# An antibody against succinate dehydrogenase assembly factor 2

The binder covered a helical surface of succinate dehydrogenase assembly factor 2 from Rudaea sp., where charged side chains surrounded a hydrophobic patch. All structures and effects on binding described here came from computer prediction, not from experiments.

Target sequence: MRELDQLLGWWLDARYERAGTEAKAAFAELLEQPDPELWHWLQGHGAPSDVRWRAVIDEIRTRDHV

Starting antibody variable domains: VH: QVQLQQSGAELSKPGASVKMSCKASGYTFTDHYMHWIKQRPGQGLEWIGYIYPGSGATEYNQNFKDKATLTADKSSSTAYMELSSLTSEDSAVYYCARRGSGLDYWGQGTTLTVSS VL: DIQLTQSPSSLAVSAGDNVTMSCKSSQSPPNPRLARLRLAWYQQKPGQSPKLLIYWGSSRASGVPDRFTGSGSGTDFTLTISRVQVEDLAIYYCHQSLNGNTFGGGTKLEIK

Here is the predicted structure of the unmutated complex.
Amino acid sequence: MRELDQLLGWWLDARYERAGTEAKAAFAELLEQPDPELWHWLQGHGAPSDVRWRAVIDEIRTRDHV
Amino acid sequence: QVQLQQSGAELSKPGASVKMSCKASGYTFTDHYMHWIKQRPGQGLEWIGYIYPGSGATEYNQNFKDKATLTADKSSSTAYMELSSLTSEDSAVYYCARRGSGLDYWGQGTTLTVSS
Amino acid sequence: DIQLTQSPSSLAVSAGDNVTMSCKSSQSPPNPRLARLRLAWYQQKPGQSPKLLIYWGSSRASGVPDRFTGSGSGTDFTLTISRVQVEDLAIYYCHQSLNGNTFGGGTKLEIK
Repeated sequence: MRELDQLLGWWLDARYERAGTEAKAAFAELLEQPDPELWHWLQGHGAPSDVRWRAVIDEIRTRDHV
Repeated sequence: QVQLQQSGAELSKPGASVKMSCKASGYTFTDHYMHWIKQRPGQGLEWIGYIYPGSGATEYNQNFKDKATLTADKSSSTAYMELSSLTSEDSAVYYCARRGSGLDYWGQGTTLTVSS
Repeated sequence: DIQLTQSPSSLAVSAGDNVTMSCKSSQSPPNPRLARLRLAWYQQKPGQSPKLLIYWGSSRASGVPDRFTGSGSGTDFTLTISRVQVEDLAIYYCHQSLNGNTFGGGTKLEIK
């Protein structure tokens, strides 16, 4: 899904190397989730229950405001 | 308008050291990793390492850990690579490249010739 | 460390042909999408610095014609050039940045 590549690719390019172990693990786990679920969360329609996943999702959703 | 301007060609003798530079302009120097890449004549690209100028953090190819030292000067927006204990195998073109979504901007290269 | 094997090492084609070249990773990644998003392609014309063509496995860099197409995921990646032109004479490199950084050995494209 091209739109997901834009969002997920941004985080990899901007954050991955500098992210701590917890954030890297959370991102890897998020990539295992179904695309409809990822898209739902990234559009602001709901949130994952995992607090580490929420932090990554929130960072992606606010990427232009950091 | 992003530009990476590398220092000029170097002629060195075996056993010496050389330090080359990569001056960045047109973007915020501290926000992007700077990579260094080696290319010997007629050969492929070999990754040396990177530095994150914002923190000074580095990562090196294992083959270059005892060969290359990467530094950055934030005040001049310049990345540096020092090569030590030069041999003829170090004769190559060396590139700096900025990391965006890939290595999106490259310097023109610095040619190093090591001759006895 | 991940090794990238490119094939063929060289090829010669006529202008207007379509070409495909391969980049294969030595290790299965834990996440095939992550591997794709950290896979890029570079073009190096004679006497020039390398130029980014494709990032995230399939996204074209600014100014790159749509005849350049990146595809694949996991361990197998492909660069396709449709309607090859004389100015496409170059060596093409793949690069991964998921685990360390590795360039492939390159594929040299010649135009007859």

H: and L: mark the antibody's heavy and light chains, each numbered sequentially; target residues have no prefix. Each design was made from, and compared with, the template, meaning the best design up to then.

## The acidic side of the helices

The first design changed L:Arg33 to Asn in CDR-L1, where the arginine had packed against Leu8 and formed a salt bridge with Asp35. It was predicted to bind worse. The shorter, neutral asparagine made no lasting contact, probably lacking both the reach and the charge.

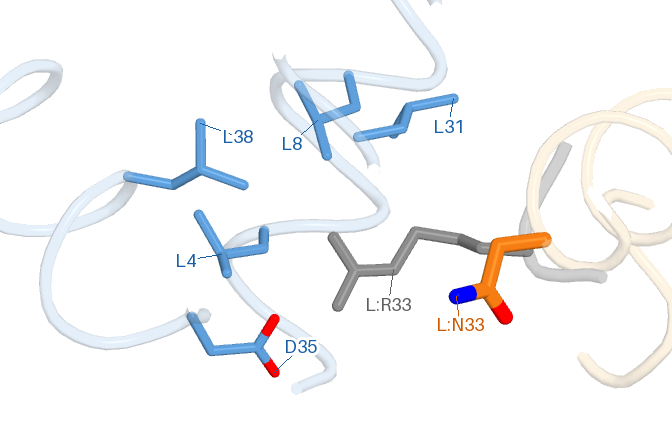
L:Arg33 to Asn near Leu8 and Asp35, with the old side chain gray, the new one orange and target residues blue. Each close-up shows one of several predicted models, with close polar atoms joined by dashes; the text follows the consensus of the predictions, so the two can differ.

Next came H:Tyr33 to Glu, H:Tyr50 to His, L:Arg36 to Lys and L:Trp56 to Met. H:Tyr33 had rested on Glu17, which H:Tyr50 grazed. L:Arg36 had paired with Asp5, while L:Trp56 covered Asp5, Gln6 and Gly9 and hydrogen-bonded to Asp13. Computed binding went down. The lysine kept its salt bridge, but both heavy-chain replacements lost contact, and methionine, which has no side-chain hydrogen-bond donor, held only Gln6 and Gly9. Small gains nearby apparently did not compensate.

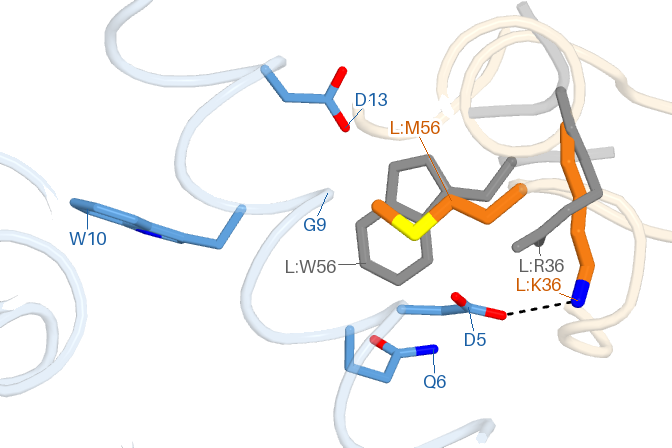
L:Trp56 to Met and L:Arg36 to Lys beside Asp5, Gln6, Gly9 and Asp13.

Another design combined H:Ser101 to Thr, L:Arg36 to Glu and L:Gly57 to Ala. The serine had hydrogen-bonded to Asp13, the arginine had paired with Asp5, and the glycine had no regular partner. Computed binding fell sharply, and the antibody could not be placed reliably. Repulsion between the glutamate and Asp5 was one plausible cause.

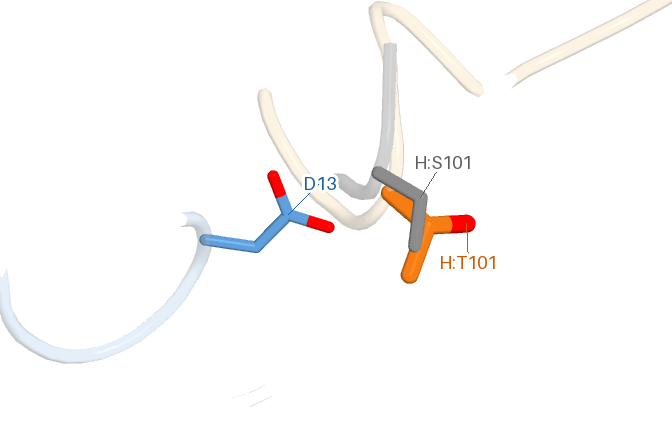
H:Ser101 to Thr beside Asp13.

## Glu17, Arg18 and the hydrophobic patch

H:Tyr33 to Asn and H:Tyr52 to Asp were tried with L:Arg33 to Asn and L:Leu37 to Phe. H:Tyr33 had packed on Glu17, and H:Tyr52 had packed and hydrogen-bonded against Arg18. L:Arg33 had reached Leu8 and Asp35, and L:Leu37 had touched Asp5 and Leu12. This design was predicted to bind better and became the template.

H:Asn33 hydrogen-bonded to Glu17 and Arg18, H:Asp52 formed a salt bridge with Arg18, and H:His35 gained a hydrogen bond to Glu17. L:Phe37 extended its packing over Gly9, where the absence of a side chain leaves room for a flat ring. L:Asn33 again found no partner, so the gain presumably came from among the other mutations.

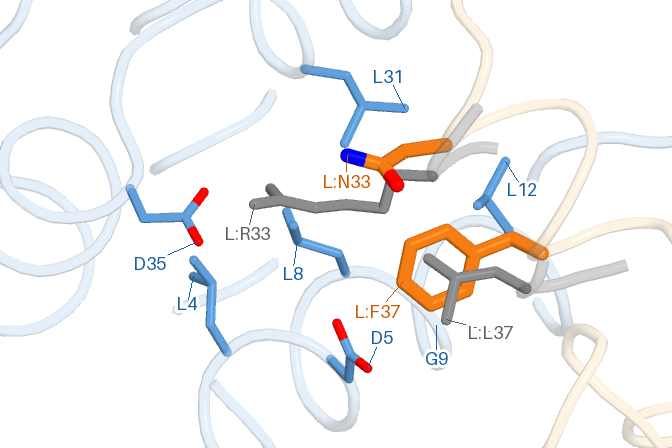
L:Leu37 to Phe and L:Arg33 to Asn near Asp5, Gly9, Leu12 and Asp35.

The new template received H:Tyr50 to His, H:Arg99 to Ser and L:Phe37 to Val. The tyrosine and arginine had both packed on Glu17, the former also bonding to its backbone and the latter pairing with Asp13. The phenylalanine had covered Asp5, Gly9 and Leu12. Predicted binding was much worse, with no dependable binding position. Shrinking all three side chains may have removed too much support.

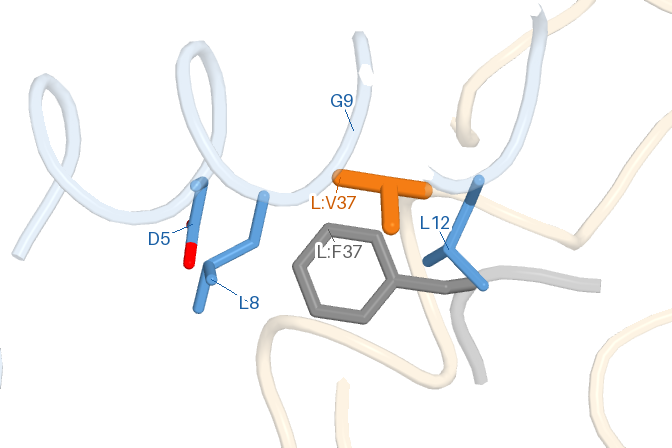
L:Phe37 to Val beside Asp5, Leu8, Gly9 and Leu12.

In CDR-H3, H:Gly100 to Tyr and H:Ser101 to Lys replaced residues that had brushed and hydrogen-bonded to Asp13, respectively. Alongside them, L:Leu34 to Ser removed a side chain nestled among Leu12, Phe27, Ala28 and Leu31. Computed binding dropped steeply. The tyrosine packed on Asp13, but the lysine bonded to it only through its own backbone. L:Ser34 retained just Leu31, and L:Arg38 lost Leu12 and Tyr16, suggesting a poorly filled hydrophobic patch.

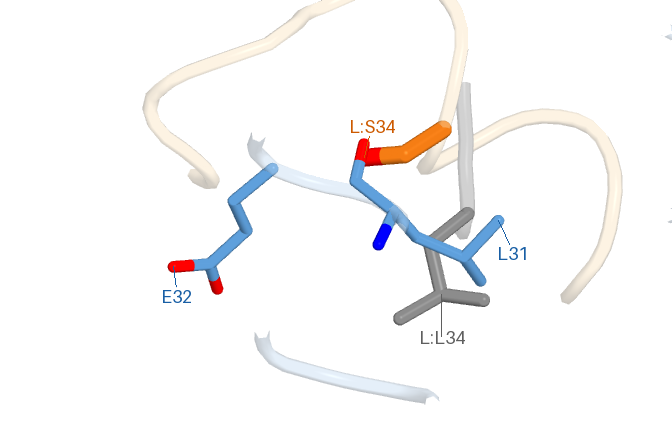
L:Leu34 to Ser near Leu31 and Glu32, with the old binder overlaid on the new pose.

H:Thr30 to Arg, H:Asp52 to Glu and L:Arg36 to Asp followed. The threonine's backbone and the aspartate's side chain had engaged Arg18, and L:Arg36 had paired with Asp5. The design was predicted to bind far worse and had no convincing pose. Like charges placed near Arg18 and Asp5 may have repelled them.

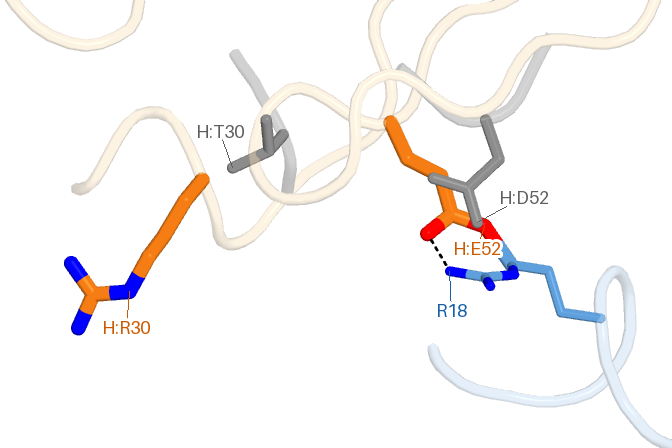
H:Asp52 to Glu and H:Thr30 to Arg beside Arg18.

The next design carried H:Thr30 to Tyr, H:Arg99 to Asp, L:Leu34 to Tyr and L:Phe37 to Tyr. H:Thr30 had bonded to Arg18 through its backbone, H:Arg99 had contacted Asp13 and Glu17, and both light-chain residues had packed around Leu12. Computed binding went down heavily, leaving the arrangement uncertain. An aspartate facing acidic residues could explain this, as could tyrosines crowding the patch.

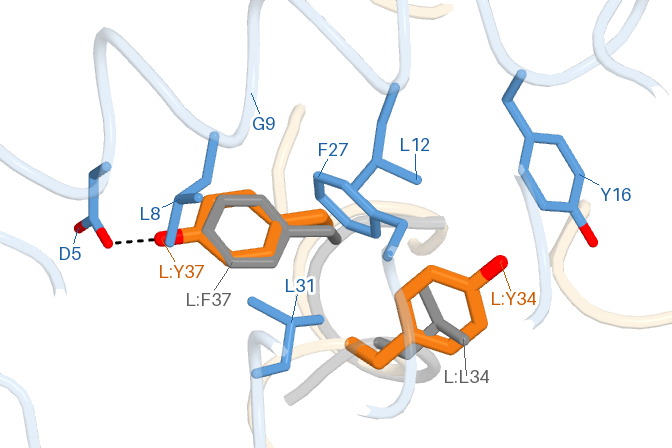
L:Leu34 to Tyr and L:Phe37 to Tyr near Gly9, Leu12, Phe27 and Leu31.

## The light-chain loops and their surroundings

L:Pro32 to Lys altered a CDR-L1 residue with no consistent target contact. Predicted binding was essentially unchanged, and the template was kept. The lysine also stayed clear of the target, which probably explained the tolerance.

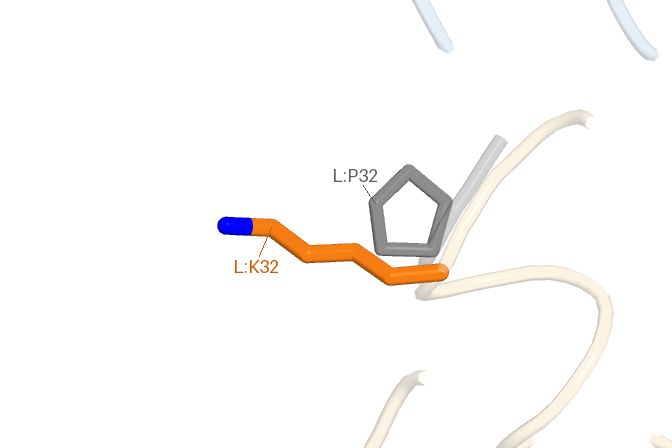
L:Pro32 to Lys, with no target residue near enough to draw.

H:His35 to Ala and H:Tyr50 to Leu were combined with L:Phe37 to Val and L:Leu98 to Tyr. Both heavy-chain residues had hydrogen-bonded to Glu17, L:Phe37 had lain over Asp5, Gly9 and Leu12, and the backbone of L:Leu98 had bonded to Tyr16. The result was predicted to bind much worse, without a trustworthy pose. Alanine and leucine side chains cannot hydrogen-bond, so Glu17 may have lost its partners.

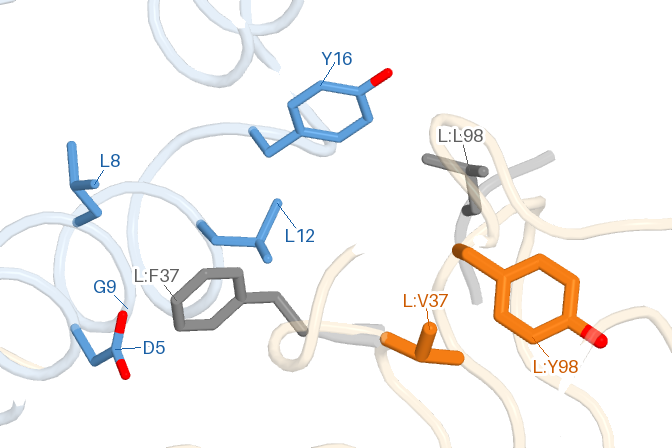
L:Phe37 to Val and L:Leu98 to Tyr near Gly9, Leu12 and Tyr16.

L:Leu34 to Val, on its own, shortened the side chain touching Leu12, Phe27, Ala28 and Leu31. Computed binding went down. Valine reached only Leu31, and L:Arg38 stopped packing on Leu12. In this template, hydrophobicity seemed insufficient without leucine's length and shape.

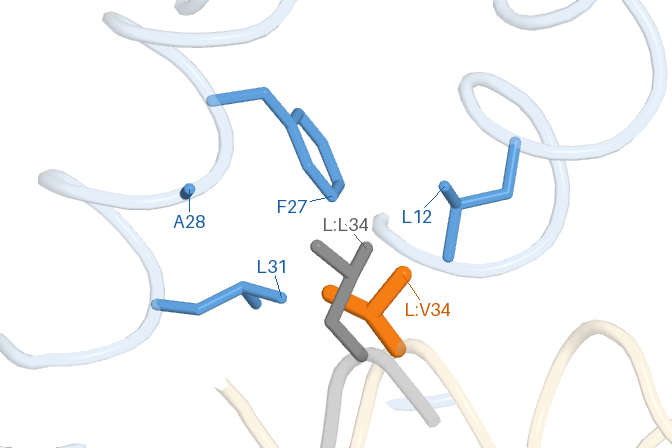
L:Leu34 to Val among Leu12, Phe27, Ala28 and Leu31.

Then came H:His32 to Tyr, H:Tyr50 to Asn, L:Phe37 to Tyr and L:Trp56 to Phe. The histidine had skimmed Arg18, and the tyrosine had held Glu17. Both light-chain rings had covered Asp5 and Gly9, with the tryptophan also bonding to Asp13. This design was predicted to bind far worse, and its placement was unreliable. Losing tryptophan's ring NH may have contributed, though no mutation could be singled out.

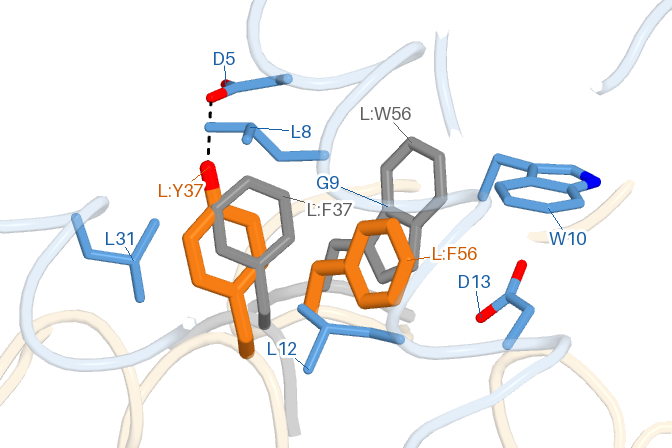
L:Phe37 to Tyr and L:Trp56 to Phe near Asp5, Gly9, Leu12 and Asp13.

A further design joined H:Asn33 to Ser, L:Pro32 to Lys and L:Arg38 to Ala. The asparagine had bonded to Glu17 and Arg18, while the proline had no steady contact. The arginine had packed on Leu12 and Tyr16, bonded to the Leu12 backbone and paired with Glu17. Computed binding went up, making this the template.

H:Ser33 kept the bond to Glu17, L:Lys32 remained free, and L:Ala38 only grazed Leu12. Elsewhere, L:Asn31 moved from Leu31 to Glu32, and L:Asn33 packed on Leu31 and bonded to its backbone. Removing the bulky arginine may have let CDR-L1 settle differently, but with several contacts lost, the explanation remained uncertain.

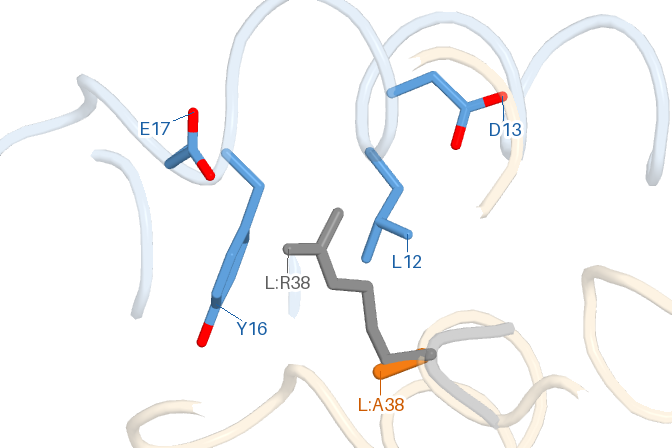
L:Arg38 to Ala beside Leu12, Asp13, Tyr16 and Glu17.

In CDR-L3, L:Leu98 to Arg replaced a residue that by then scarcely met Tyr16. The design was predicted to bind better and took over as the template. The arginine bonded to Tyr16 through its own backbone, and the backbones of L:Lys32 and L:Asn33 gained bonds to Glu32. Meanwhile, H:Arg99 lost its Asp13 salt bridge and L:Phe37 left Leu12. The new charge had no salt-bridge partner, so the benefit may have come from repositioned loops.

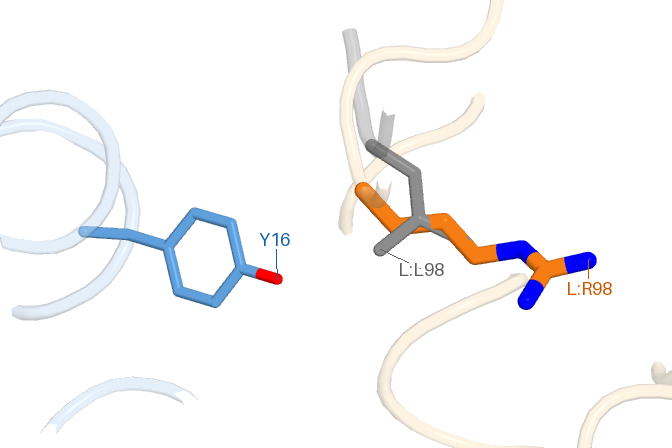
L:Leu98 to Arg beside Tyr16.

H:Arg99 to Lys, L:Leu34 to Val and L:Arg36 to Lys each preserved chemical character. The arginines had paired with Glu17 and Asp5, respectively, and the leucine had packed on Tyr16, Phe27 and Leu31. Computed binding went far down. Valine kept its packing this time, but neither lysine formed a salt bridge, and the backbone bonds to Glu32 disappeared. Arginine's longer reach may have mattered, although lysine had reached Asp5 in an earlier design.

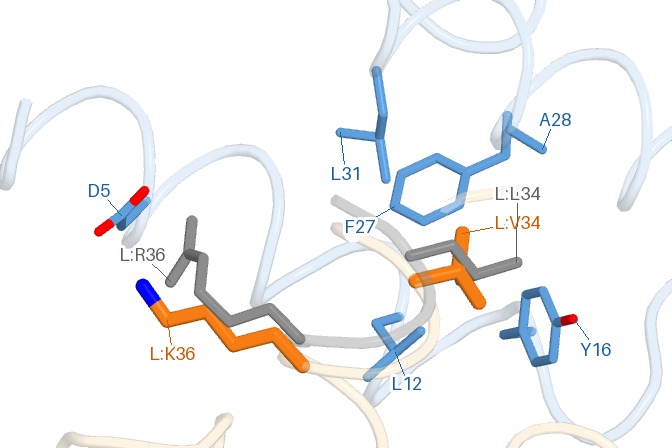
L:Leu34 to Val and L:Arg36 to Lys near Asp5, Tyr16, Phe27 and Leu31.

## What the target wanted

The best design was the template that introduced L:Arg98. It also carried H:Ser33, H:Asp52, L:Lys32, L:Asn33, L:Phe37 and L:Ala38. It had a confidently modelled interface and was predicted to bind far better than the starting antibody.

Its sequences were: VH: QVQLQQSGAELSKPGASVKMSCKASGYTFTDHSMHWIKQRPGQGLEWIGYIDPGSGATEYNQNFKDKATLTADKSSSTAYMELSSLTSEDSAVYYCARRGSGLDYWGQGTTLTVSS VL: DIQLTQSPSSLAVSAGDNVTMSCKSSQSPPNKNLARFALAWYQQKPGQSPKLLIYWGSSRASGVPDRFTGSGSGTDFTLTISRVQVEDLAIYYCHQSRNGNTFGGGTKLEIK

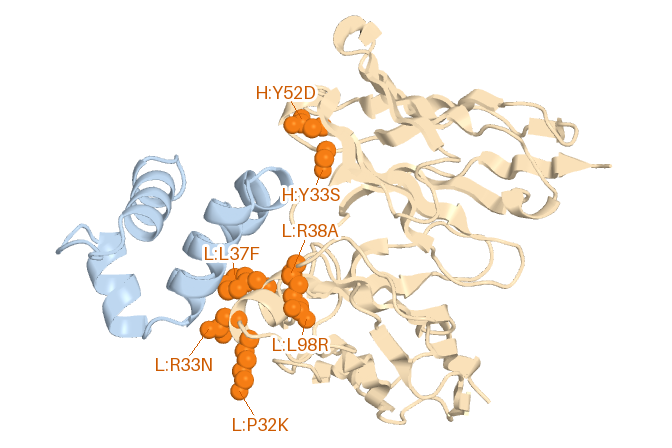
The whole final complex, with the target pale blue, the binder pale orange and side chains differing from the start as orange spheres.

The predictions favored complementary charges: arginine at L:36 for Asp5, arginine at H:99 for Glu17, and aspartate at H:52 for Arg18. They also favored hydrogen-bond donors, with H:Ser33, H:His35 and H:Tyr50 around Glu17, and H:Ser101 and L:Trp56 at Asp13. Packing came from rings at L:37 and L:56 over Gly9, and from leucine at L:34 against Tyr16, Phe27 and Leu31. Backbone bonds from L:Lys32, L:Asn33 and L:Arg98 secured Glu32 and Tyr16, while L:38 could be small.

The predictions argued against acidic residues at L:36 or H:99, shortening L:Leu34, replacing the rings at H:50 or L:56, and swapping L:Phe37 for valine or tyrosine. Apart from the L:Leu34 result, these warnings came from combined mutations and were less certain for any single position.